# Side-chain choices in a minibinder for an actinomycete methyltransferase domain-containing protein

The target is a methyltransferase domain-containing protein from Actinomycetes, possibly a single domain of it.

Target sequence: MTWYTSFFTDLANSFWRGAVQPAQTTAEIDFVAGLGAGPRVLDAPCGSGRHSIELARRGYSVVGVDISEEAIAFARAAEPSLDWRLGDLSSLASQGISADLALCLGNSFGYLDHAGSVRLLADFAAAAPVLVIDYGCAAESLLPSLPGSIEMSAGGVDMVARNTYDVPSGRLLIDFTFTDGERTQRSACVQHVYTAGELTRMLQAAGFSSVELYGDTDGGAFEVGSHRLLAVARR

Starting binder sequence: MKEENKELVEKKVAELVEKAKGASDDELHELQIDLIIEMRKEARKLEDKEEGEKMITFFRGVLRGFLKKRNS

Computed backbone of the complex, before any changes:
């Protein structure tokens, strides 16, 4: 069990499921499908399954891994025929998965400590020759316009996030509050902030010889101020 | 969105503005959370769920405007 087991509360999961529009998932899977890798896909972490389910609809063979029991239960209820596994990304290799393509989507990279992130990339490289990372905390994306506070509503849940960037450690500290008006749940998380160059070097050290960097699903190059980093790594 | 719900939102944000005078960033953060909880409770009392969500959308826009001005 890791610190982020307590982060994924039922209010938090309801919020994030409601915050993602179907068109976003479609665009992300269109981007992934355009890479020509497959048909075997590792989706880790898979969350509530939005990417895995769409990939399966398109004929891919998908294994979804997530640490959240609530998210996995949701995913199984939505698509019982897929291979959903409860698992911790800090020990992804223990799943013994071999795939043609691995996905780390939904801004889910950077929550392990640095050594754990290095290990995770090595585990991805061992599992598949192609990896896609969707990383919203790339320094070039995050830091130019990092708000001190964010408030959003989705899925009948209100969220306030309070952001602190810890300069010496290069980490984003986030204090979340979720409420549906009757229940209120607070959690904290830490996400490591890497530059695109740092992530590229980490991917190369893990064995990926080719790394392409995109700013969004439209295939535009990654730049300072890009909405996110979509890194496509090939070994 | 009904005018009475709009007036409620504007009244509650105005009350926050007054409480926030002289408040630390930590105090304002907690006041903001308390108001968000209260507004969601008010929205849930409405029979018309769509009207409730419109009220929340309006509320967050007004609140965001205040927070932006304070931070500029």
């Amino acid at each position: 069990m890791t610190w982020y087991t307590s982060f994924f509360t039922d209010l938090a999961n309801s919020f994030w499921r409601g915050a993602v529009q179907p068109a976003q998932t479609t665009a992300e899977i269109d981007f992934v499908a355009g890479l020509g890798a497959g048909p075997r896909v590792l989706d880790a972490p898979c969350g509530s399954g939005r990417h895995s389910i769409e990939l399966a609809r398109r004929g891919y063979s998908v294994v979804g891994v997530d640490i959240s029991e609530e998210a996995i239960a949701f995913a199984r209820a939505a698509e019982p025929s897929l291979d959903w596994r409860l698992g911790d990304l800090s020990s992804l290799a223990s799943q013994g998965i071999s795939a043609d393509l691995a996905l780390c989507l939904g801004n889910s990279f950077g929550y392990l400590d640095h050594a754990g992130s290095v290990r995770l990339l090595a585990d991805f490289a061992a599992a598949a020759p192609v990896l896609v990372i969707d990383y919203g905390c790339a320094a070039e994306s995050l830091l130019p316009s990092l708000p001190g506070s964010i408030e959003m509503s989705a899925g009948g849940v209100d969220m306030v996030a309070r952001n602190t960037y810890d300069v010496p450690s290069g980490r984003l500290l986030i204090d979340f509050t979720f409420t549906d008006g009757e229940r209120t749940q607070r959690s904290a998380c830490v996400q490591h902030v890497y530059t695109a160059g740092e992530l590229t070097r980490m991917l190369q050290a893990a064995g990926f010889s080719s790394v392409e960097l995109y700013g969004d699903t439209d295939g535009g190059a990654f730049e300072v101020g890009s909405h996110r980093l979509l890194a496509v790594a090939r070994r | 969105m009904k005018e009475e719900n709009k007036e409620l939102v504007e009244k509650k944000v105005a009350e926050l503005v007054e409480k926030a005078k002289g408040a630390s960033d930590d105090e304002l953060h907690e006041l903001q959370i308390d108001l968000i909880i209260e507004m969601r409770k008010e929205a849930r009392k409405l029979e018309d769920k769509e009207e409730g969500e419109k009220m929340i959308t309006f509320f967050r826009g007004v609140l965001r405007g205040f927070l932006k001005k304070r931070n500029s």

All structures and binding effects here are computed predictions, not experimental measurements.

## The binder face opposite target E151 and D158

The first design carries R60H, in helix 3 of the binder, and is predicted to improve binding greatly. The original arginine rests against target E151 and M152 without forming a salt bridge. Histidine still leans on E151, but gives up M152 and makes a hydrogen bond to target D158. Nearby, binder R40 picks up a contact with target G156.

A plausible reading is that the shorter, less flexible histidine places a hydrogen-bond donor where the aspartate can use it. Arginine may look like the natural partner for an acidic patch, but reach and direction matter as well as charge. R60H is kept, and this becomes the working design.

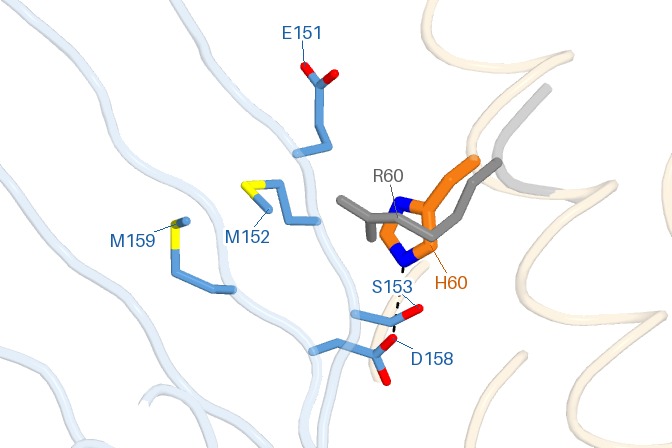
R60H near target E151, M152 and D158, with the old side chain in gray, the new one in orange and target residues in blue. These views use one predicted model apiece and draw its polar contacts as dashes; only those that persist from model to model count as bonds in the text.

With R40N, in helix 2, computed binding goes down sharply. In the working design, R40 forms a salt bridge with target D158 and lies against the target loop residues G156, D180 and G181. The asparagine version cannot be placed reliably on the target, so there are no new contacts to interpret. Asparagine is neutral and much shorter, and probably can neither replace the charge pair nor span the distance to those loops. R40 stays.

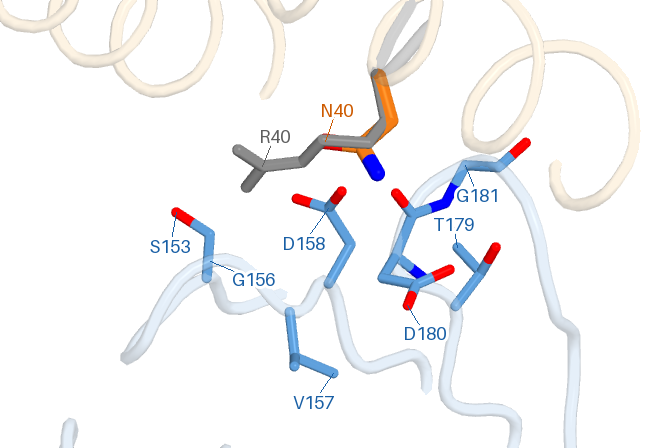
R40N laid onto the working design's pose, with target G156, D158, D180 and G181 among the residues shown.

I56L, in helix 3, is predicted to impair binding. Isoleucine only grazes target S153 and D158, and leucine has no consistent contact with the target. Elsewhere the design gains hydrogen bonds, from binder R44 to the backbone of target D180 and from binder H60 to target E151. The contacts do not explain the decline, which is a useful warning against judging a design by its added hydrogen bonds. The working design keeps I56.

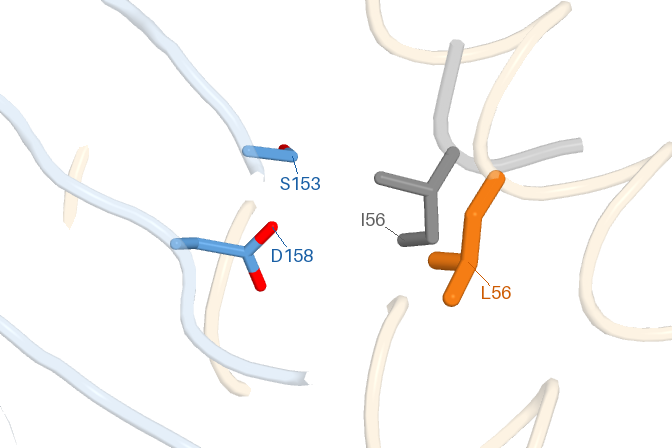
I56L beside target S153 and D158.

Combining D26E/R64M brings a large drop in computed binding. At position 26, in helix 2, glutamate preserves the salt bridge that aspartate makes with target R162. At position 64, in helix 3, arginine holds target E151 through both a salt bridge and a hydrogen bond to its backbone, whereas methionine merely rests against it.

New contacts appear from binder I36 and H60 to target E151, and from binder R40 to target S153, but they do not make up the difference. The loss of arginine's polar interactions is the likelier cause, although this pair alone cannot establish that. Neither substitution is kept.

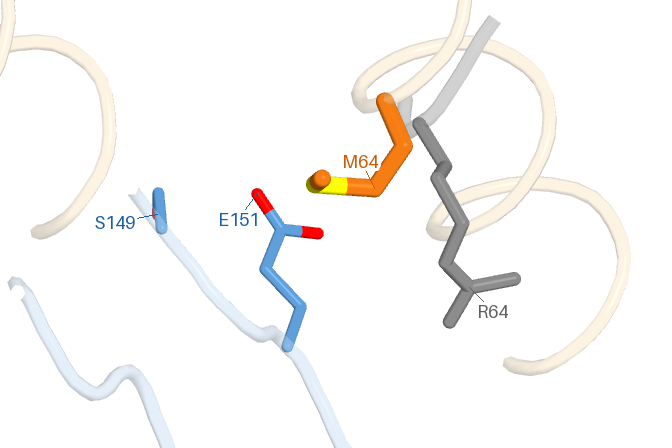
R64M with target S149 and E151.

## Helix 2 and the target loop around G181

The helix 2 pair I36W/K41A is predicted to impair binding severely. I36 sits against target D158, while the much larger tryptophan hydrogen-bonds to target E151 and spreads over D158, M159, V160, T177 and T179. Trimming K41 to alanine leaves only a trace of its contact with target G181.

The binder also shifts on the target. Its R40 gains a salt bridge to target E151 but leaves G156 and D180, its R44 engages target G156 and D158, and its I37 comes away from target T179. Tryptophan may win its broad footprint by displacing a better arrangement, though its effect cannot be separated from that of K41A. Both are discarded.

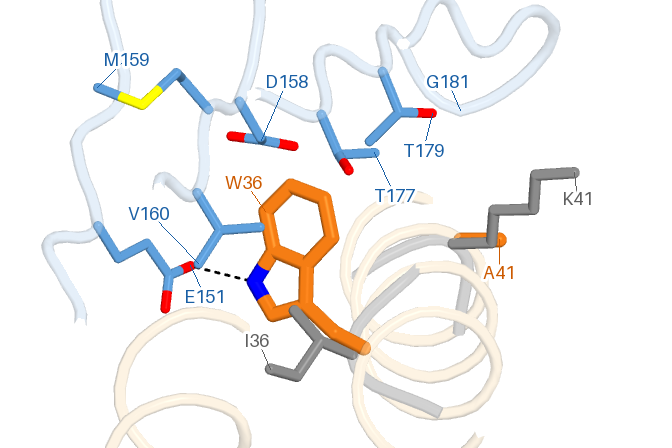
I36W/K41A with the old binder laid onto the new pose, showing target E151, D158, V160, T177, T179 and G181.

Computed binding also falls steeply with R40L. In place of arginine's salt bridge to target D158 and its contacts with G156, D180 and G181, there is no dependable bound arrangement at all. Leucine offers a hydrocarbon surface but lacks the charge and the length. Since the polar asparagine fares just as poorly, the position seems to need arginine's combination of a long stem and a positive tip. The working design is unchanged.

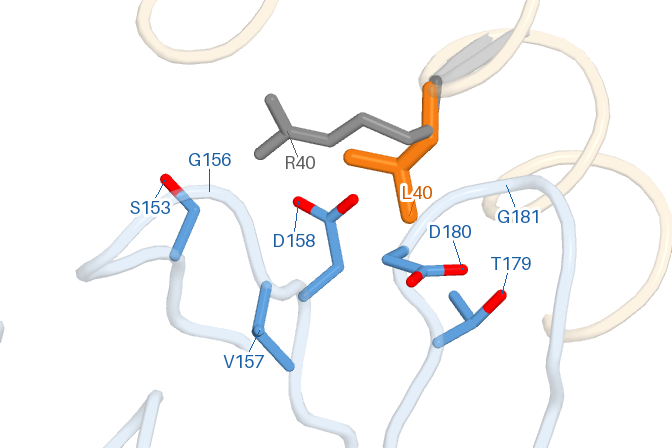
R40L superimposed on the working design's pose, near target G156, D158, D180 and G181.

With Q32R/R44N, both in helix 2, computed binding goes up. Q32 only brushes target E151 and V160, while the longer arginine reaches target S149 and hydrogen-bonds to it. R44 pairs with target E182 in the starting design, but in the working design it just skims D180 and E182. Asparagine there makes a hydrogen bond to the backbone of target D180.

Each substitution thus trades a marginal contact for a defined polar one, and either or both could account for the gain. It comes even though binder R64 loses its salt bridge to target E151. Both are carried forward, so the working design is now Q32R/R44N/R60H.

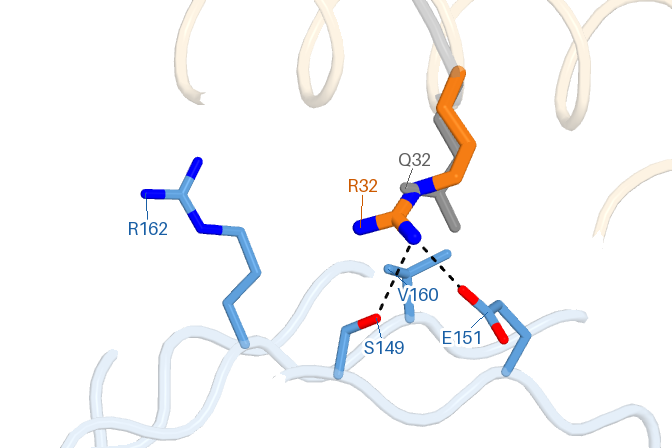
Q32R among target S149, E151, V160 and R162.

D25E/I37F, again in helix 2, is predicted to impair binding. Position 25 hardly reaches target R162 with either acidic side chain. The visible change is at position 37, where isoleucine sits on the target strand residues T179 and T184 and phenylalanine lies against G181, E182 and R183 instead. The ring may be too bulky for the spot on the threonines, although a contribution from D25E cannot be excluded. The pair is dropped.

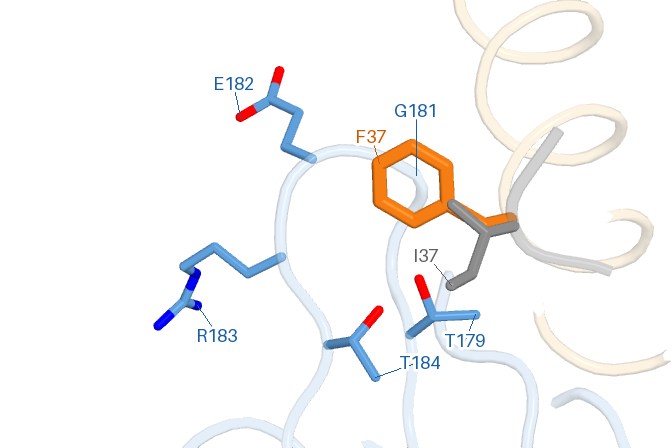
I37F with target T179, G181, E182, R183 and T184.

## The target's strands and the helices over and behind them

For I33K/H60N, the predicted loss of binding is large. In the working design, I33 in helix 2 rests on target T177, and H60 hydrogen-bonds to target S153 and D158. With both replaced, the binder has no trustworthy placement. Lysine would bring a charge into a spot occupied by a hydrophobic side chain, and asparagine may not reproduce the reach of histidine's ring. Either could be responsible, and neither is adopted.

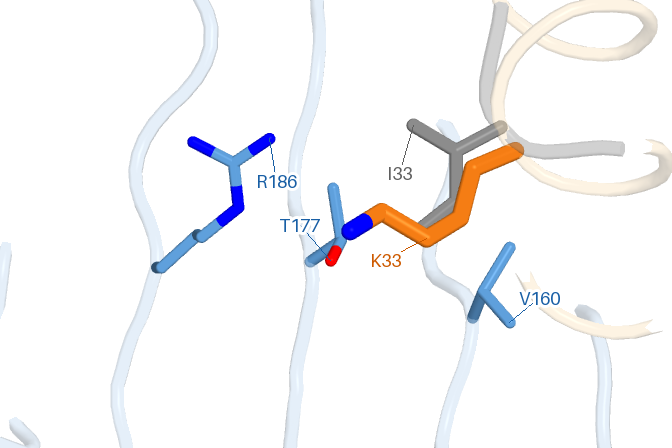
I33K near target V160, T177 and R186.

V17I, in helix 1, leaves computed binding about where it is. Neither valine nor isoleucine makes a lasting contact with the target, so a small effect is unsurprising. Elsewhere, binder H60 settles against target E151 and binder R64 regains its salt bridge to the same residue, with no evident benefit. The working design retains valine.

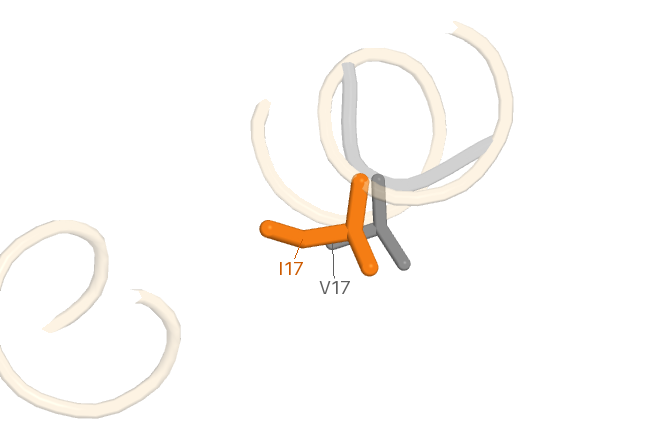
V17I on the binder, with no target residue close enough to be drawn.

The pair I37V/I56M also makes little difference to predicted binding. Valine, one carbon smaller than isoleucine, stays on target T179 and touches G181 in place of T184. Methionine at 56 grazes target S153 and D158 much as isoleucine does. The extra contacts from binder H60 and R64 to target E151 show up here too. Both substitutions look tolerated, though opposing effects could cancel in a pair, and neither is taken forward.

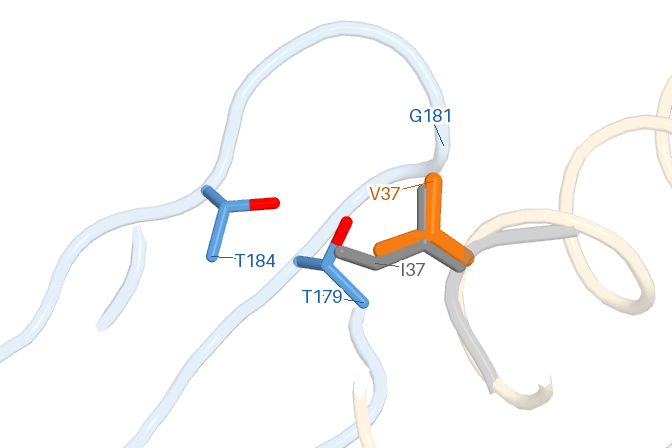
I37V beside target T179, G181 and T184.

On its own, I37V has essentially no effect on computed binding. Valine holds on to target T179 and loses T184, while the salt bridge between binder R64 and target E151 returns. The T184 contact therefore looks dispensable, and I56M in the previous design was probably close to neutral as well. Isoleucine and valine both keep T179 whereas phenylalanine leaves it, which suggests that a compact, branched side chain suits this spot. I37 remains.

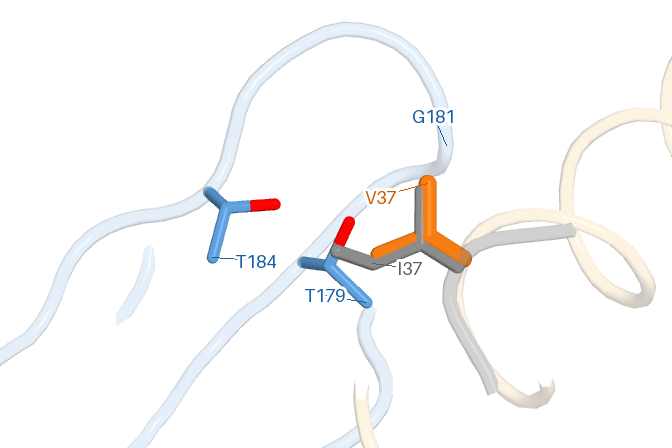
The single substitution I37V, with target T179, G181 and T184.

## Around target R162, and the margins of the interface

D26T is predicted to impair binding. Aspartate forms a salt bridge with target R162, which the neutral threonine scarcely reaches. No other contact is gained or lost, so this is a fairly clean indication that the charge pair contributes. Threonine's hydroxyl is polar, but it appears to be a poor stand-in for a carboxylate opposite arginine. D26 stays in the working design.

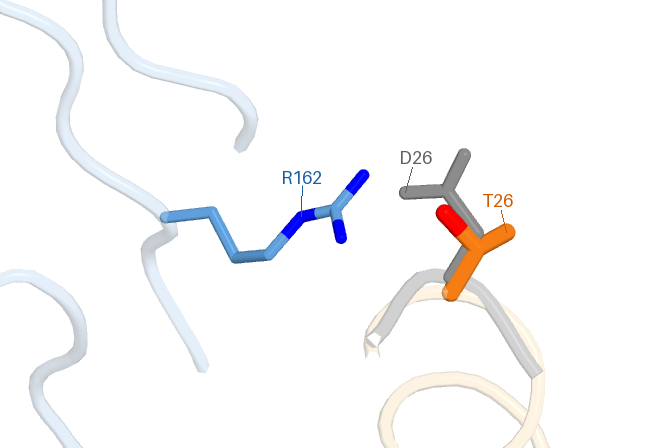
D26T opposite target R162.

Computed binding holds steady with I56M/F66Y, both in helix 3. Methionine again just brushes target S153 and D158, and position 66 has no stable target contact as either phenylalanine or tyrosine. Binder I37 adds a contact with target G181, and binder R64 pairs with target E151 once more. Methionine has now been tolerated at 56 with different partners, so the earlier decline with leucine does not seem to reflect a strict need for isoleucine. Neither substitution is kept.

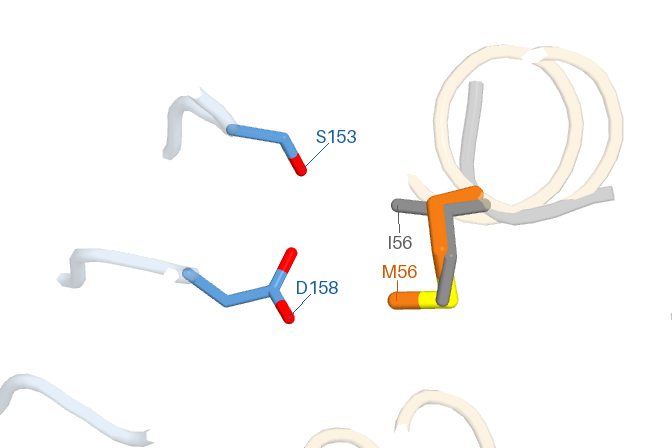
I56M next to target S153 and D158.

With H29F/I37V, computed binding goes down. H29, in helix 2, lies against target R162, and phenylalanine keeps that contact while extending to target V160. Valine at 37 keeps T179 and loses T184, as it does alone. Because I37V by itself is neutral in the same working design, H29F is the probable cause. Histidine's smaller, polar ring may be better suited to the charged surroundings of R162, but the contacts give no clear reason. The pair is set aside.

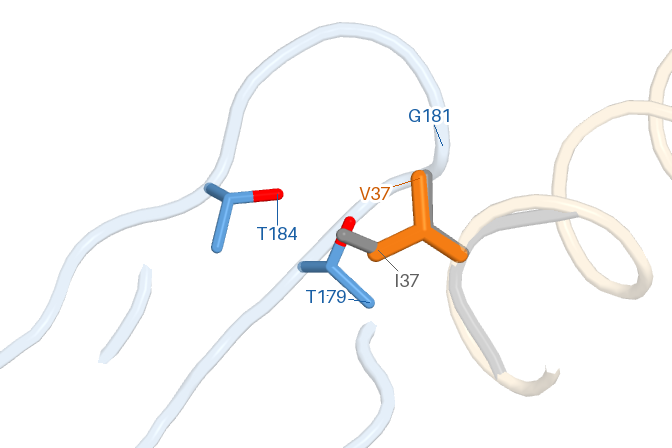
I37V from the H29F/I37V design, with target T179, G181 and T184.

D26E alone is predicted to leave binding about the same. Glutamate is one methylene longer than aspartate and still forms the salt bridge with target R162. Taken with D26T, this suggests that charge matters more than exact length here. It also points to R64M as the source of the large drop with D26E/R64M, bearing in mind that the working design has changed since then. Aspartate is retained.

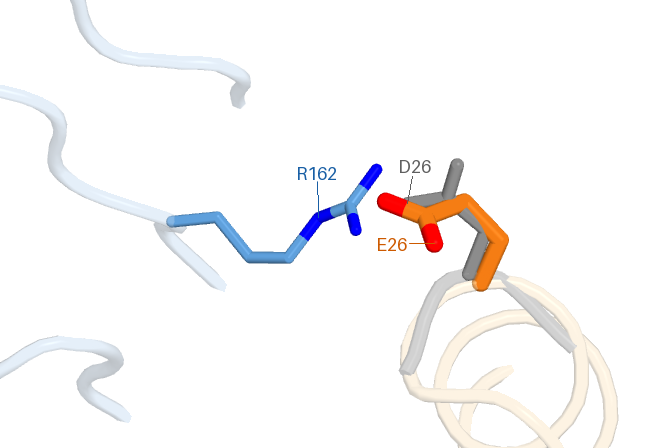
D26E facing target R162.

I37V/V62L produces no appreciable change in computed binding. Valine at 37 once more stays on target T179 without reaching T184, and position 62, in helix 3, has no persistent target contact before or after. With I37V already neutral alone, the larger leucine appears to be tolerated without adding anything. The working design stays as it is.

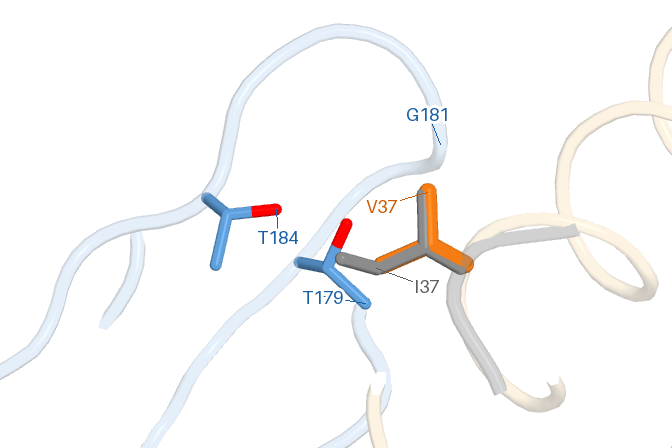
I37V from the I37V/V62L design, near target T179, G181 and T184.

## The interface as a whole

The best design overall is Q32R/R44N/R60H. It is predicted to bind far better than the starting design, and its interface is modelled with confidence.

Its sequence: MKEENKELVEKKVAELVEKAKGASDDELHELRIDLIIEMRKEANKLEDKEEGEKMITFFHGVLRGFLKKRNS

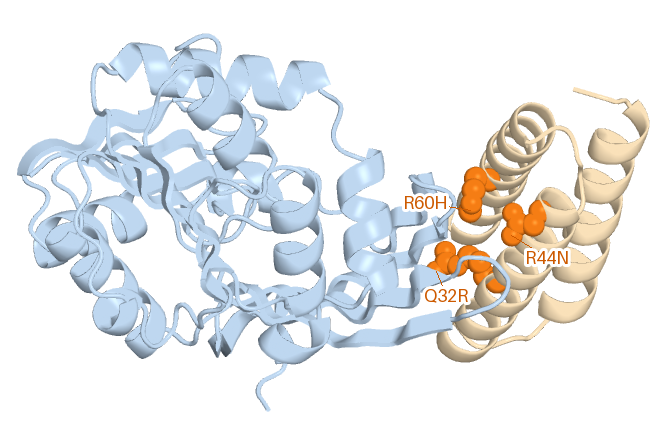
The whole final complex, with the target in pale blue, the binder in pale orange and the side chains that differ from the start as orange spheres.

The predictions favor a binder that lays helix 2 across the target's strands and adjoining loops, with polar support from helix 3. The clearest preferences center on target D158. Binder position 40 favors arginine, which pairs with that aspartate while reaching the loops at G156 and D180 to G181, and position 60 favors a hydrogen-bonding histidine over arginine. Binder R64 also looks worth keeping, perhaps for its hydrogen bond to the backbone of target E151, since its salt bridge comes and goes with little consequence. Binder R32 and N44 are favored as a pair, bonding to target S149 and the backbone of D180.

Opposite target R162, the predictions favor an acidic residue at binder position 26, either aspartate or glutamate, and probably histidine over phenylalanine at 29. Binder E30 pairs with target R186, though it was never varied. In the middle, compact branched side chains fit the modelled surface: isoleucine at 33 and 36, and isoleucine or valine at 37 over target T179.

The substitutions to avoid are shorter, neutral side chains at 40, loss of the negative charge at 26 and, for unclear reasons, leucine at 56. Large aromatics at 36 or 37, lysine at 33, alanine at 41 and asparagine at 60 are also suspect, though each appears only in a paired substitution. On this surface, predicted binding follows well-placed polar groups and modestly sized hydrophobic side chains more closely than it follows a larger footprint.